The starting design is a 71-residue minibinder that rests its first and third helices against a largely helical surface of its target, a DUF2383 domain-containing protein from Bacteroidota. All structures and outcomes described here are computed predictions, not experimental results.

Target sequence: MNTDIEKIEDHLKDLVSKNEDAIKGFEKASENSKQAGIKSYFERKVVDRMQFLRELRAAVPELDLGRVEIEGSAAGTLHRTWMDVKAFFAEDNDEAMLEEAVRGDKAAINDYDKALAETMMPHRLKEIIRAQKEHLQNDLQTTEILENHR

Starting design: SYERKIEELLALLRQAIPVAETKDLQAVKEYRDHLKEQVPNHPEDMREGLRKAIATLEKEIRRLERRAARQ

Modelled complex:
Amino acid sequence: MNTDIEKIEDHLKDLVSKNEDAIKGFEKASENSKQAGIKSYFERKVVDRMQFLRELRAAVPELDLGRVEIEGSAAGTLHRTWMDVKAFFAEDNDEAMLEEAVRGDKAAINDYDKALAETMMPHRLKEIIRAQKEHLQNDLQTTEILENHR
Amino acid sequence: SYERKIEELLALLRQAIPVAETKDLQAVKEYRDHLKEQVPNHPEDMREGLRKAIATLEKEIRRLERRAARQ
């Protein structure tokens, strides 16, 4: 009983943390991008992930998934350092930033799948999580188009 | 060459990400030490990136040590 609730909380905390790191990462990618279309793409990603956080937090206010101003995970911080170094030394970093967006969205989808596989996850939460996952899957198609039209 | 050192720097920073994700104290310590060994092998303008990564790994080491002490 307690173990099932803890598993649900852990999955939801992982999704919140992943979205917080993604917001910081996409903000950094937007700052580092030179093409206006690529900057606009990353700004949209920030807006979308902020909406994801709002939906998750509103769905389970009793769990207090937090309004956490997360300093960021070590892995997320290292990724942002890599992006800054790439942008500082590379002549054209926009494709690299788009590739990192794809990698990040694929990693997020894996965490969404883990949450959806949790049999004790309430149906209403699964519907929210599934819709966010589908949004990310659609984004991957759009990102591949942007990479090809650079 | 200078461009080769940039590529090495980027690869070093890139590898730090999965190492940190392991949450394995020994692995993080070993990679932090590896990065420290690499600082003098890079031109001065590349060292800030290495130092930032080292600082991030050191912060994670302290976090992992505190977790282990509580168990």
């Amino acid at each position: 009983m307690n173990t099932d609730i803890e598993k649900i909380e852990d999955h939801l905390k992982d999704l919140v943390s992943k979205n917080e790191d993604a917001i910081k990462g996409f903000e950094k990618a937007s700052e580092n991008s030179k093409q206006a279309g690529i900057k606009s793409y990353f700004e949209r990603k920030v807006v979308d992930r902020m909406q994801f956080l709002r939906e998750l937090r509103a769905a389970v206010p009793e769990l207090d998934l937090g309004r956490v101003e997360i300093e960021g995970s070590a892995a997320g911080t290292l990724h942002r350092t890599w992006m800054d170094v790439k942008a500082f030394f590379a002549e054209d970093n926009d494709e690299a930033m788009l590739e990192e967006a794809v990698r990040g969205d694929k990693a997020a989808i894996n965490d969404y799948d883990k949450a959806l596989a949790e049999t004790m996850m309430p149906h209403r939460l699964k519907e929210i999580i599934r819709a966010q996952k589908e949004h990310l899957q659609n984004d991957l198609q759009t990102t591949e188009i942007l990479e090809n039209h650079r | 060459s200078y461009e080769r050192k940039i590529e090495e720097l980027l690869a070093l920073l890139r590898q730090a990400i999965p190492v940190a994700e392991t949450k394995d104290l020994q692995a993080v310590k070993e990679y932090r030490d590896h990065l420290k060994e690499q600082v003098p092998n890079h031109p001065e303008d590349m060292r800030e990136g290495l130092r930032k990564a080292i600082a991030t790994l050191e912060k994670e080491i302290r976090r992992l040590e505190r977790r282990a002490a509580r168990q």

Binder helix 1 lays Ile6, Leu9, Leu10, Leu13, Ala16, Ile17 and Ala20 along a mostly nonpolar strip that includes target Ala74, Ala75, Leu78, Trp82, Val85 and Phe89. Helix 3 runs alongside, reaching from target Phe89 to Glu71. Each trial mutates the baseline, meaning the best binder design so far.

## Arg14Ala and Ala16Trp

Binder Arg14 lies against target Trp82 and forms a salt bridge with Glu100, close to Arg103, while binder Ala16 touches target Leu78. How would a version with Arg14Ala and Ala16Trp compare?

Its predicted affinity is far lower, and no reliable bound arrangement emerges. A lost salt bridge or crowding by tryptophan could be responsible, but the trial cannot separate them. The baseline stands.

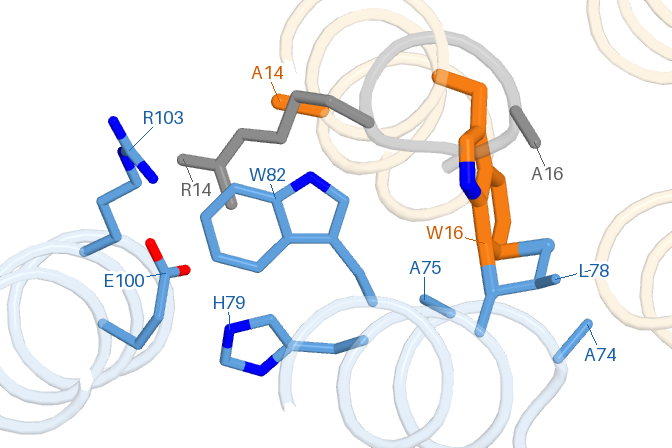
Arg14Ala and Ala16Trp near target Leu78, Trp82, Glu100 and Arg103, with old side chains gray, new ones orange and target residues blue. Only one of the repeated predictions is pictured each time, with dashes for its possible hydrogen bonds; some don't hold up in repeat predictions, and the text doesn't count them.

## Leu9Glu

Binder Leu9 rests on target Val85. What happens to binding with Leu9Glu?

Predicted binding drops sharply, and the mutation is discarded. The binder can no longer be placed with confidence, probably because a carboxylate is costly to bury against valine.

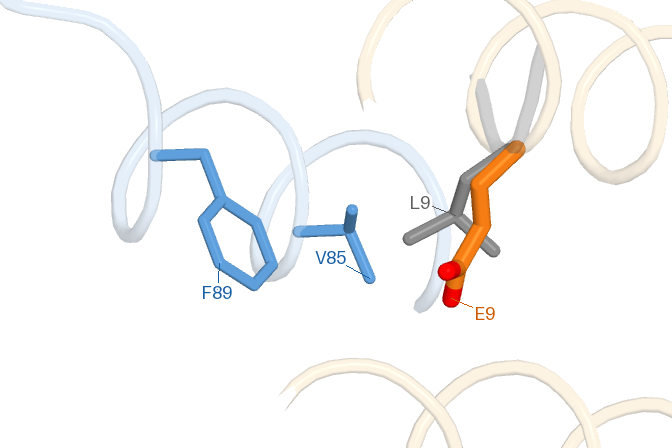
Leu9Glu, overlaid on the baseline pose, with target Val85 and Phe89.

## Ala20Arg

Binder Ala20 sits against target Ala74 and Ala75. Does Ala20Arg weaken binding?

Yes, the predicted loss is large, so alanine stays. No dependable complex is found, which suggests that this meeting of small side chains leaves no room for a long, charged one.

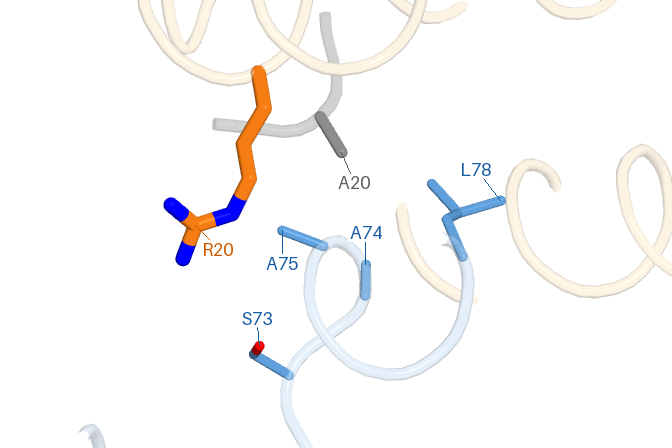
Ala20Arg, overlaid on the baseline pose, with target Ser73, Ala74, Ala75 and Leu78.

## Tyr2Arg and Leu10Glu

Binder Tyr2 grazes target Phe89. Binder Leu10 contacts target Trp82, Val85 and Lys86, with a backbone hydrogen bond to Trp82. Do Tyr2Arg and Leu10Glu improve binding, or are they a liability?

They improve predicted binding, and both enter the baseline. Arg2 remains peripheral, while Glu10 keeps the hydrogen bond and trades its packing for a salt bridge with target Lys86. That pairing may help, though neither mutation is tested alone.

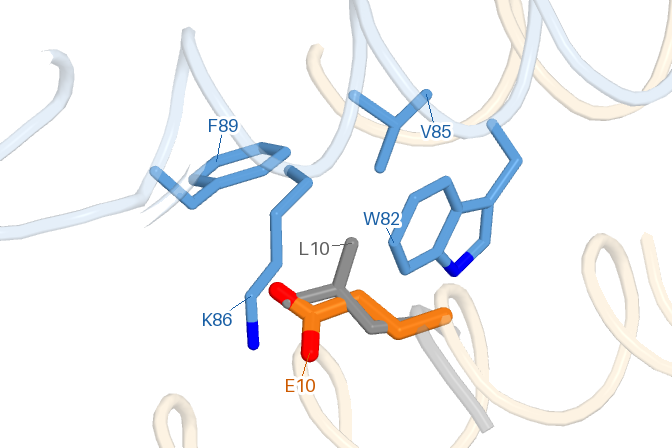
Leu10Glu with target Trp82, Val85, Lys86 and Phe89.

## Arg14Val and Glu21Gln

Binder Arg14 still meets target Trp82 and Glu100, and binder Glu21 touches target Ala75. Is combining Arg14Val with Glu21Gln favourable or unfavourable?

It is predicted to be unfavourable, and neither is kept. Val14 retains the Trp82 contact and Gln21 the Ala75 contact, but the salt bridge to target Glu100 disappears. That loss could matter, as could removing the charge at position 21.

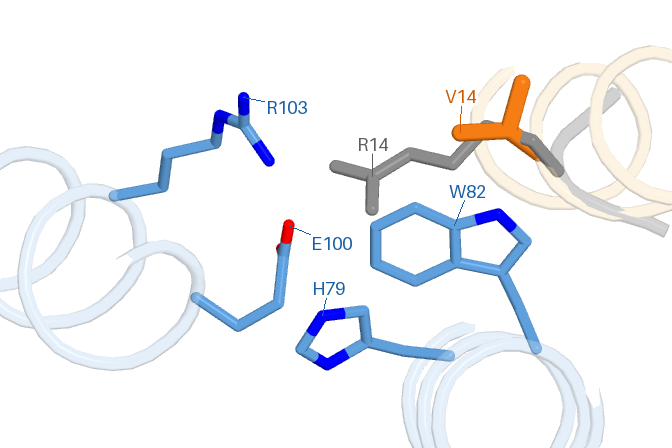
Arg14Val with target His79, Trp82, Glu100 and Arg103.

## Pro18Ala

Binder Pro18, in helix 1, makes no lasting contact with the target. How would a version differing only by Pro18Ala compare?

Its computed affinity is higher, and it becomes the baseline. Ala18 makes no lasting contact either. Elsewhere, binder Glu10 now leans on target Trp82, losing its hydrogen bond there and its salt bridge to Lys86, while binder Arg14 comes near that lysine. These shifts do not readily explain the gain. Proline interrupts a helix's backbone hydrogen bonding, so alanine plausibly steadies the helix that carries most of the interface.

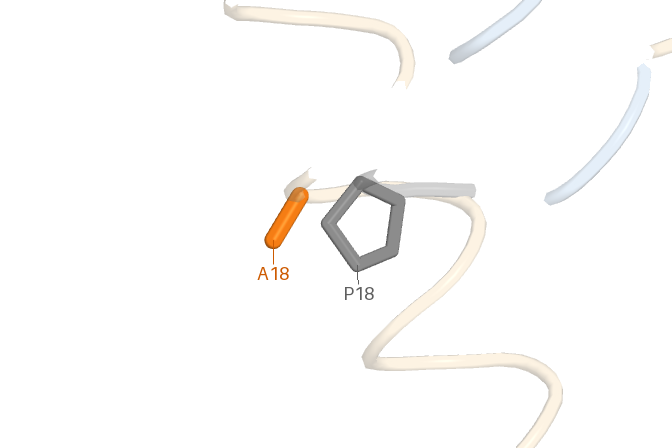
Pro18Ala, with no target residue close enough to be drawn.

## Glu21Lys

Binder Glu21 rests against target Ala75. What happens when Glu21Lys reverses its charge?

Modelled binding decreases, so glutamate stays. Lys21 still touches Ala75. Binder Glu10 swaps its packing on target Trp82 for the Lys86 salt bridge, and binder Arg14 moves away from Lys86. The contacts offer no clear cause, though position 21 may prefer a negative charge.

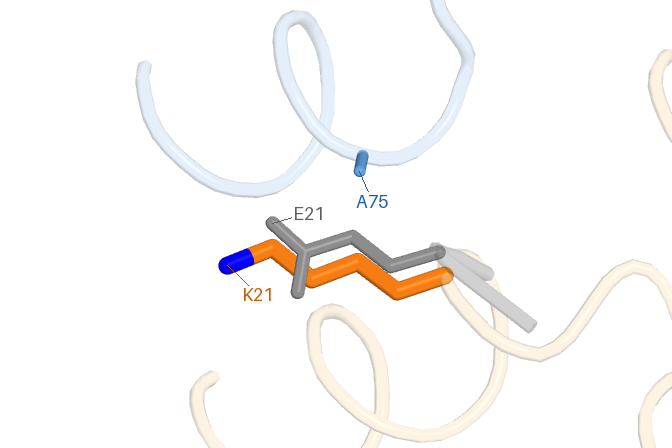
Glu21Lys with target Ala75.

## Asp45Met

Binder Asp45, in helix 3, lies against target Phe89. Does Asp45Met weaken binding?

No, predicted binding looks unaffected, and the baseline is unchanged. Met45 reaches target Phe88 as well as Phe89. Methionine generally suits aromatic neighbours, but extra contact at this end of the interface seems to add little.

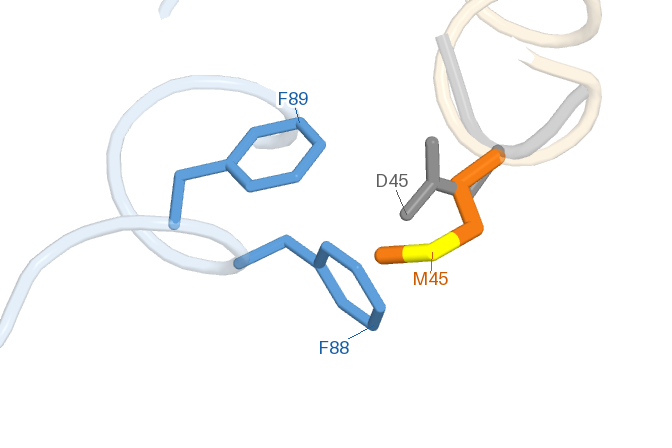
Asp45Met with target Phe88 and Phe89.

## Ile17Glu and Lys59Tyr

Binder Ile17 nestles among target Ala75, Leu78 and His79, while binder Lys59 only brushes target Glu71 in this baseline. Are Ile17Glu and Lys59Tyr an improvement or a liability?

Together they are a large predicted liability, and both are dropped. Glu17 gains a hydrogen bond to target His79 and a salt bridge with Arg103 but loses Leu78, and Tyr59 hydrogen-bonds to target Glu71. Binder Glu10, Leu13 and Leu57 also gain contacts with target Lys86, Thr81 and Leu78, respectively. The new interactions may not repay the cost of putting a charge in isoleucine's nonpolar site, although Tyr59 could share the blame.

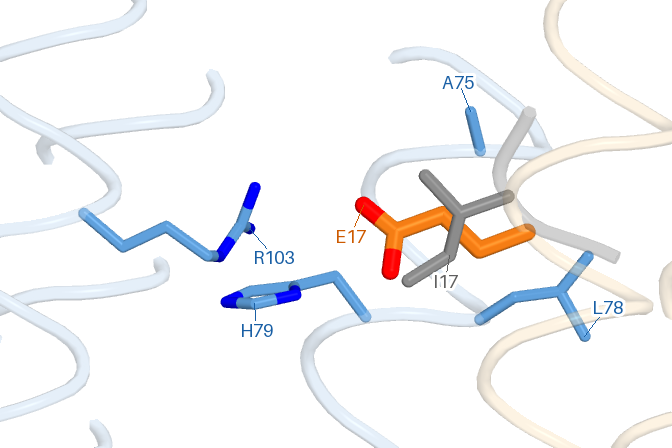
Ile17Glu with target Ala75, Leu78, His79 and Arg103.

## Leu13Ile

Binder Leu13 contacts target Trp82 and Val85. Is Leu13Ile favourable or unfavourable?

Neither, as the prediction is neutral, and leucine stays. Ile13 keeps Trp82 but loses Val85, so a similar nonpolar side chain against the tryptophan appears to suffice.

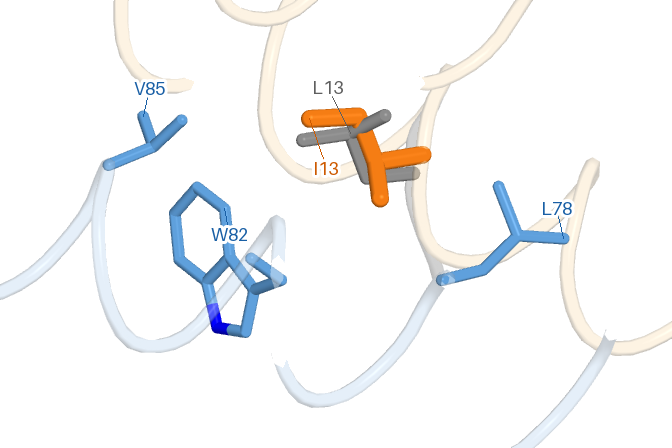
Leu13Ile with target Leu78, Trp82 and Val85.

## Gly49Asn

Binder Gly49, in helix 3, makes only glancing contact with target Thr81 and Val85. How would a version with Gly49Asn compare?

Its expected affinity is much lower, so glycine remains. Asn49 presses on Val85, binder Leu13 picks up target Thr81, and binder Glu10 exchanges its packing on target Trp82 for the Lys86 salt bridge. Glycine may permit a close approach that a larger residue disturbs.

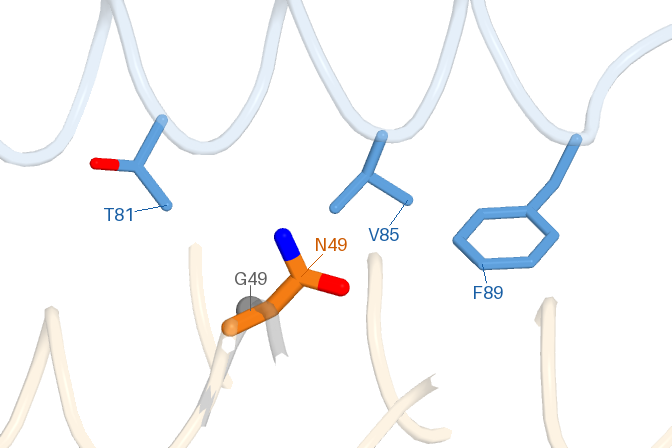
Gly49Asn with target Thr81, Val85 and Phe89.

## Lys52Asn

Binder Lys52, also in helix 3, just reaches target Thr81. What does introducing Lys52Asn do to binding?

Predicted binding falls steeply, and the baseline stands. Asn52 touches Thr81 just as lightly, so the contacts do not explain the result. Asparagine's weaker tendency to form helices is one possible reason.

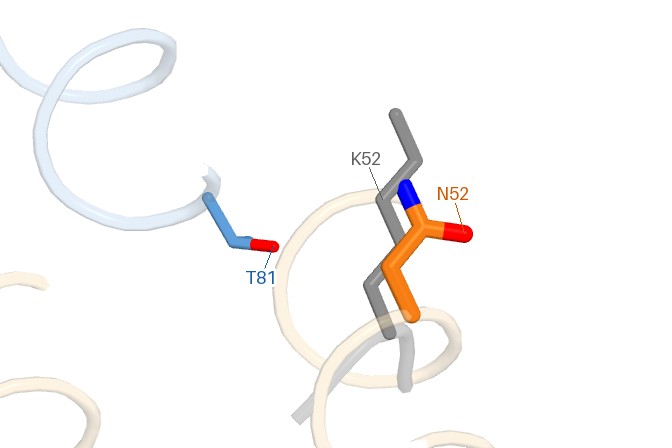
Lys52Asn with target Thr81.

## Glu21Phe

Binder Glu21 has target Ala75 as its packing partner. Does Glu21Phe weaken binding?

Yes, by a wide margin in the prediction, and it is not kept. Phe21 still meets Ala75, leaving no obvious structural cause. As with glutamine and lysine, the negative charge is gone, and a bulky ring may add a further cost.

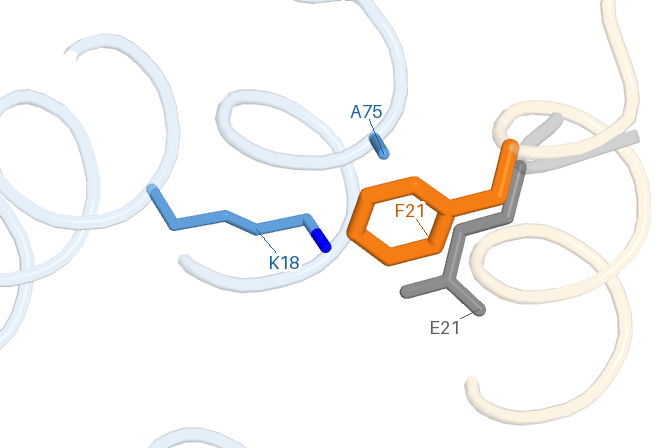
Glu21Phe with target Lys18 and Ala75.

## Arg14Tyr

In this baseline, binder Arg14 pairs with target Glu100 but also lies against Arg103 and near Lys86, both positive like itself. Does Arg14Tyr improve binding, or is it a liability?

It improves modelled binding and joins the baseline. Tyr14 fits against target His79, Trp82, Glu100 and Arg103, and hydrogen-bonds to His79, Glu100 and Arg103. The neutral ring probably relieves charge repulsion and adds packing, while its hydroxyl suits the polar neighbours.

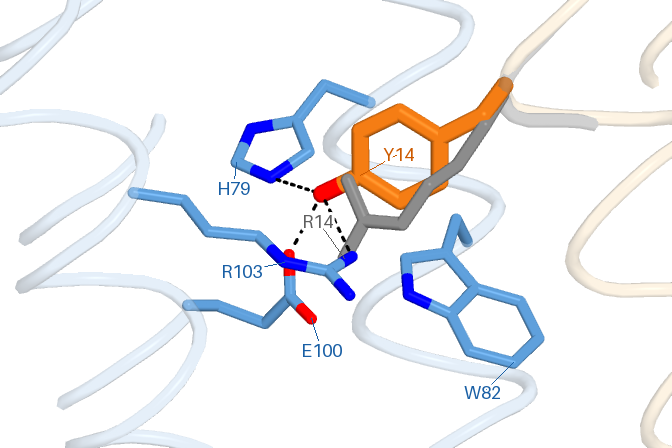
Arg14Tyr with target His79, Trp82, Glu100 and Arg103.

## Ala68Leu

Binder Ala68, near the end of helix 3, has no consistent contact with the target. Is Ala68Leu favourable or unfavourable?

It is computed to be neutral, so alanine stays. Leu68 finds no regular partner either, which is probably why its extra bulk makes little difference.

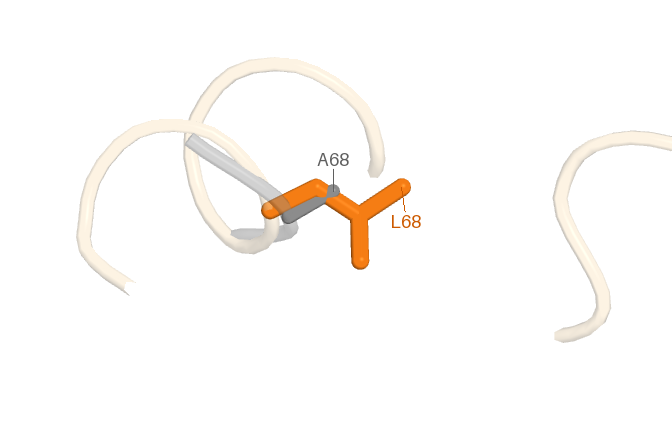
Ala68Leu, with no target residue near enough to be drawn.

## Glu21Trp and Gly49Leu

Binder Glu21 touches target Ala75, and binder Gly49 skims target Thr81 and Val85. How would a version with both Glu21Trp and Gly49Leu compare?

Its predicted affinity is far lower, with no trustworthy placement on the target, and neither mutation is kept. Both positions have already fared badly with larger residues, so either could be responsible.

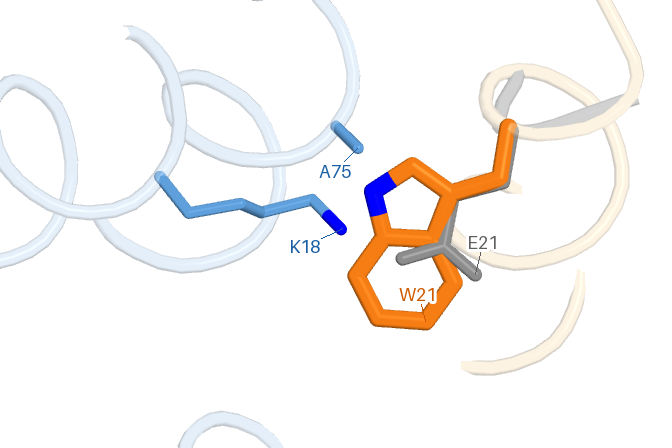
Glu21Trp, overlaid on the baseline pose, with target Lys18 and Ala75.

## What does this target want from a binder?

The best design carries Tyr2Arg, Leu10Glu, Arg14Tyr and Pro18Ala. It is predicted to bind far better than the start, with a confidently modelled interface.

Final design: SRERKIEELEALLYQAIAVAETKDLQAVKEYRDHLKEQVPNHPEDMREGLRKAIATLEKEIRRLERRAARQ

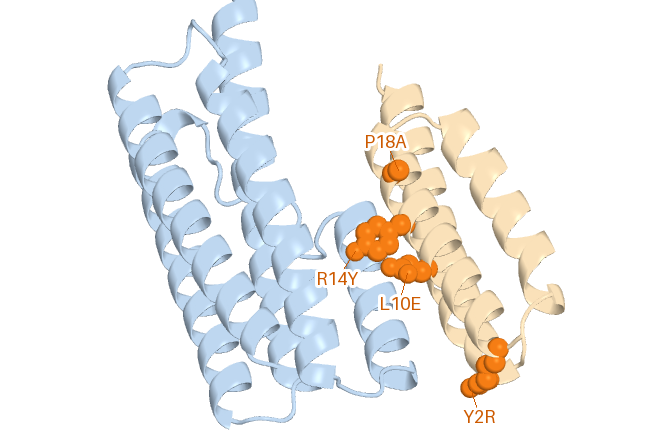
The whole final complex, with the target pale blue, the binder pale orange and side chains that differ from the start as orange spheres.

The predictions favour a nonpolar face on binder helix 1, with Ile6, Leu9, Leu13 and Ile17 covering target Phe89, Val85, Trp82 and Leu78. They prefer tyrosine at binder position 14, where it can both pack and hydrogen-bond, and alanine over proline at 18. Glutamate is accommodated at 10 and ends up paired with target Arg103, though its separate contribution is unknown. On helix 3, binder Met46 and Thr56 extend the packing, and Lys59 pairs with target Glu71.

The predictions also favour keeping the binder's small Ala20 and Gly49, and possibly Ala16, along with Glu21 and Lys52, whose contacts understate their apparent importance. They argue against a negative charge at position 9 and, less certainly, at 17, and against added bulk where the helices approach the target closely. Extra contacts alone are no assurance of better predicted binding.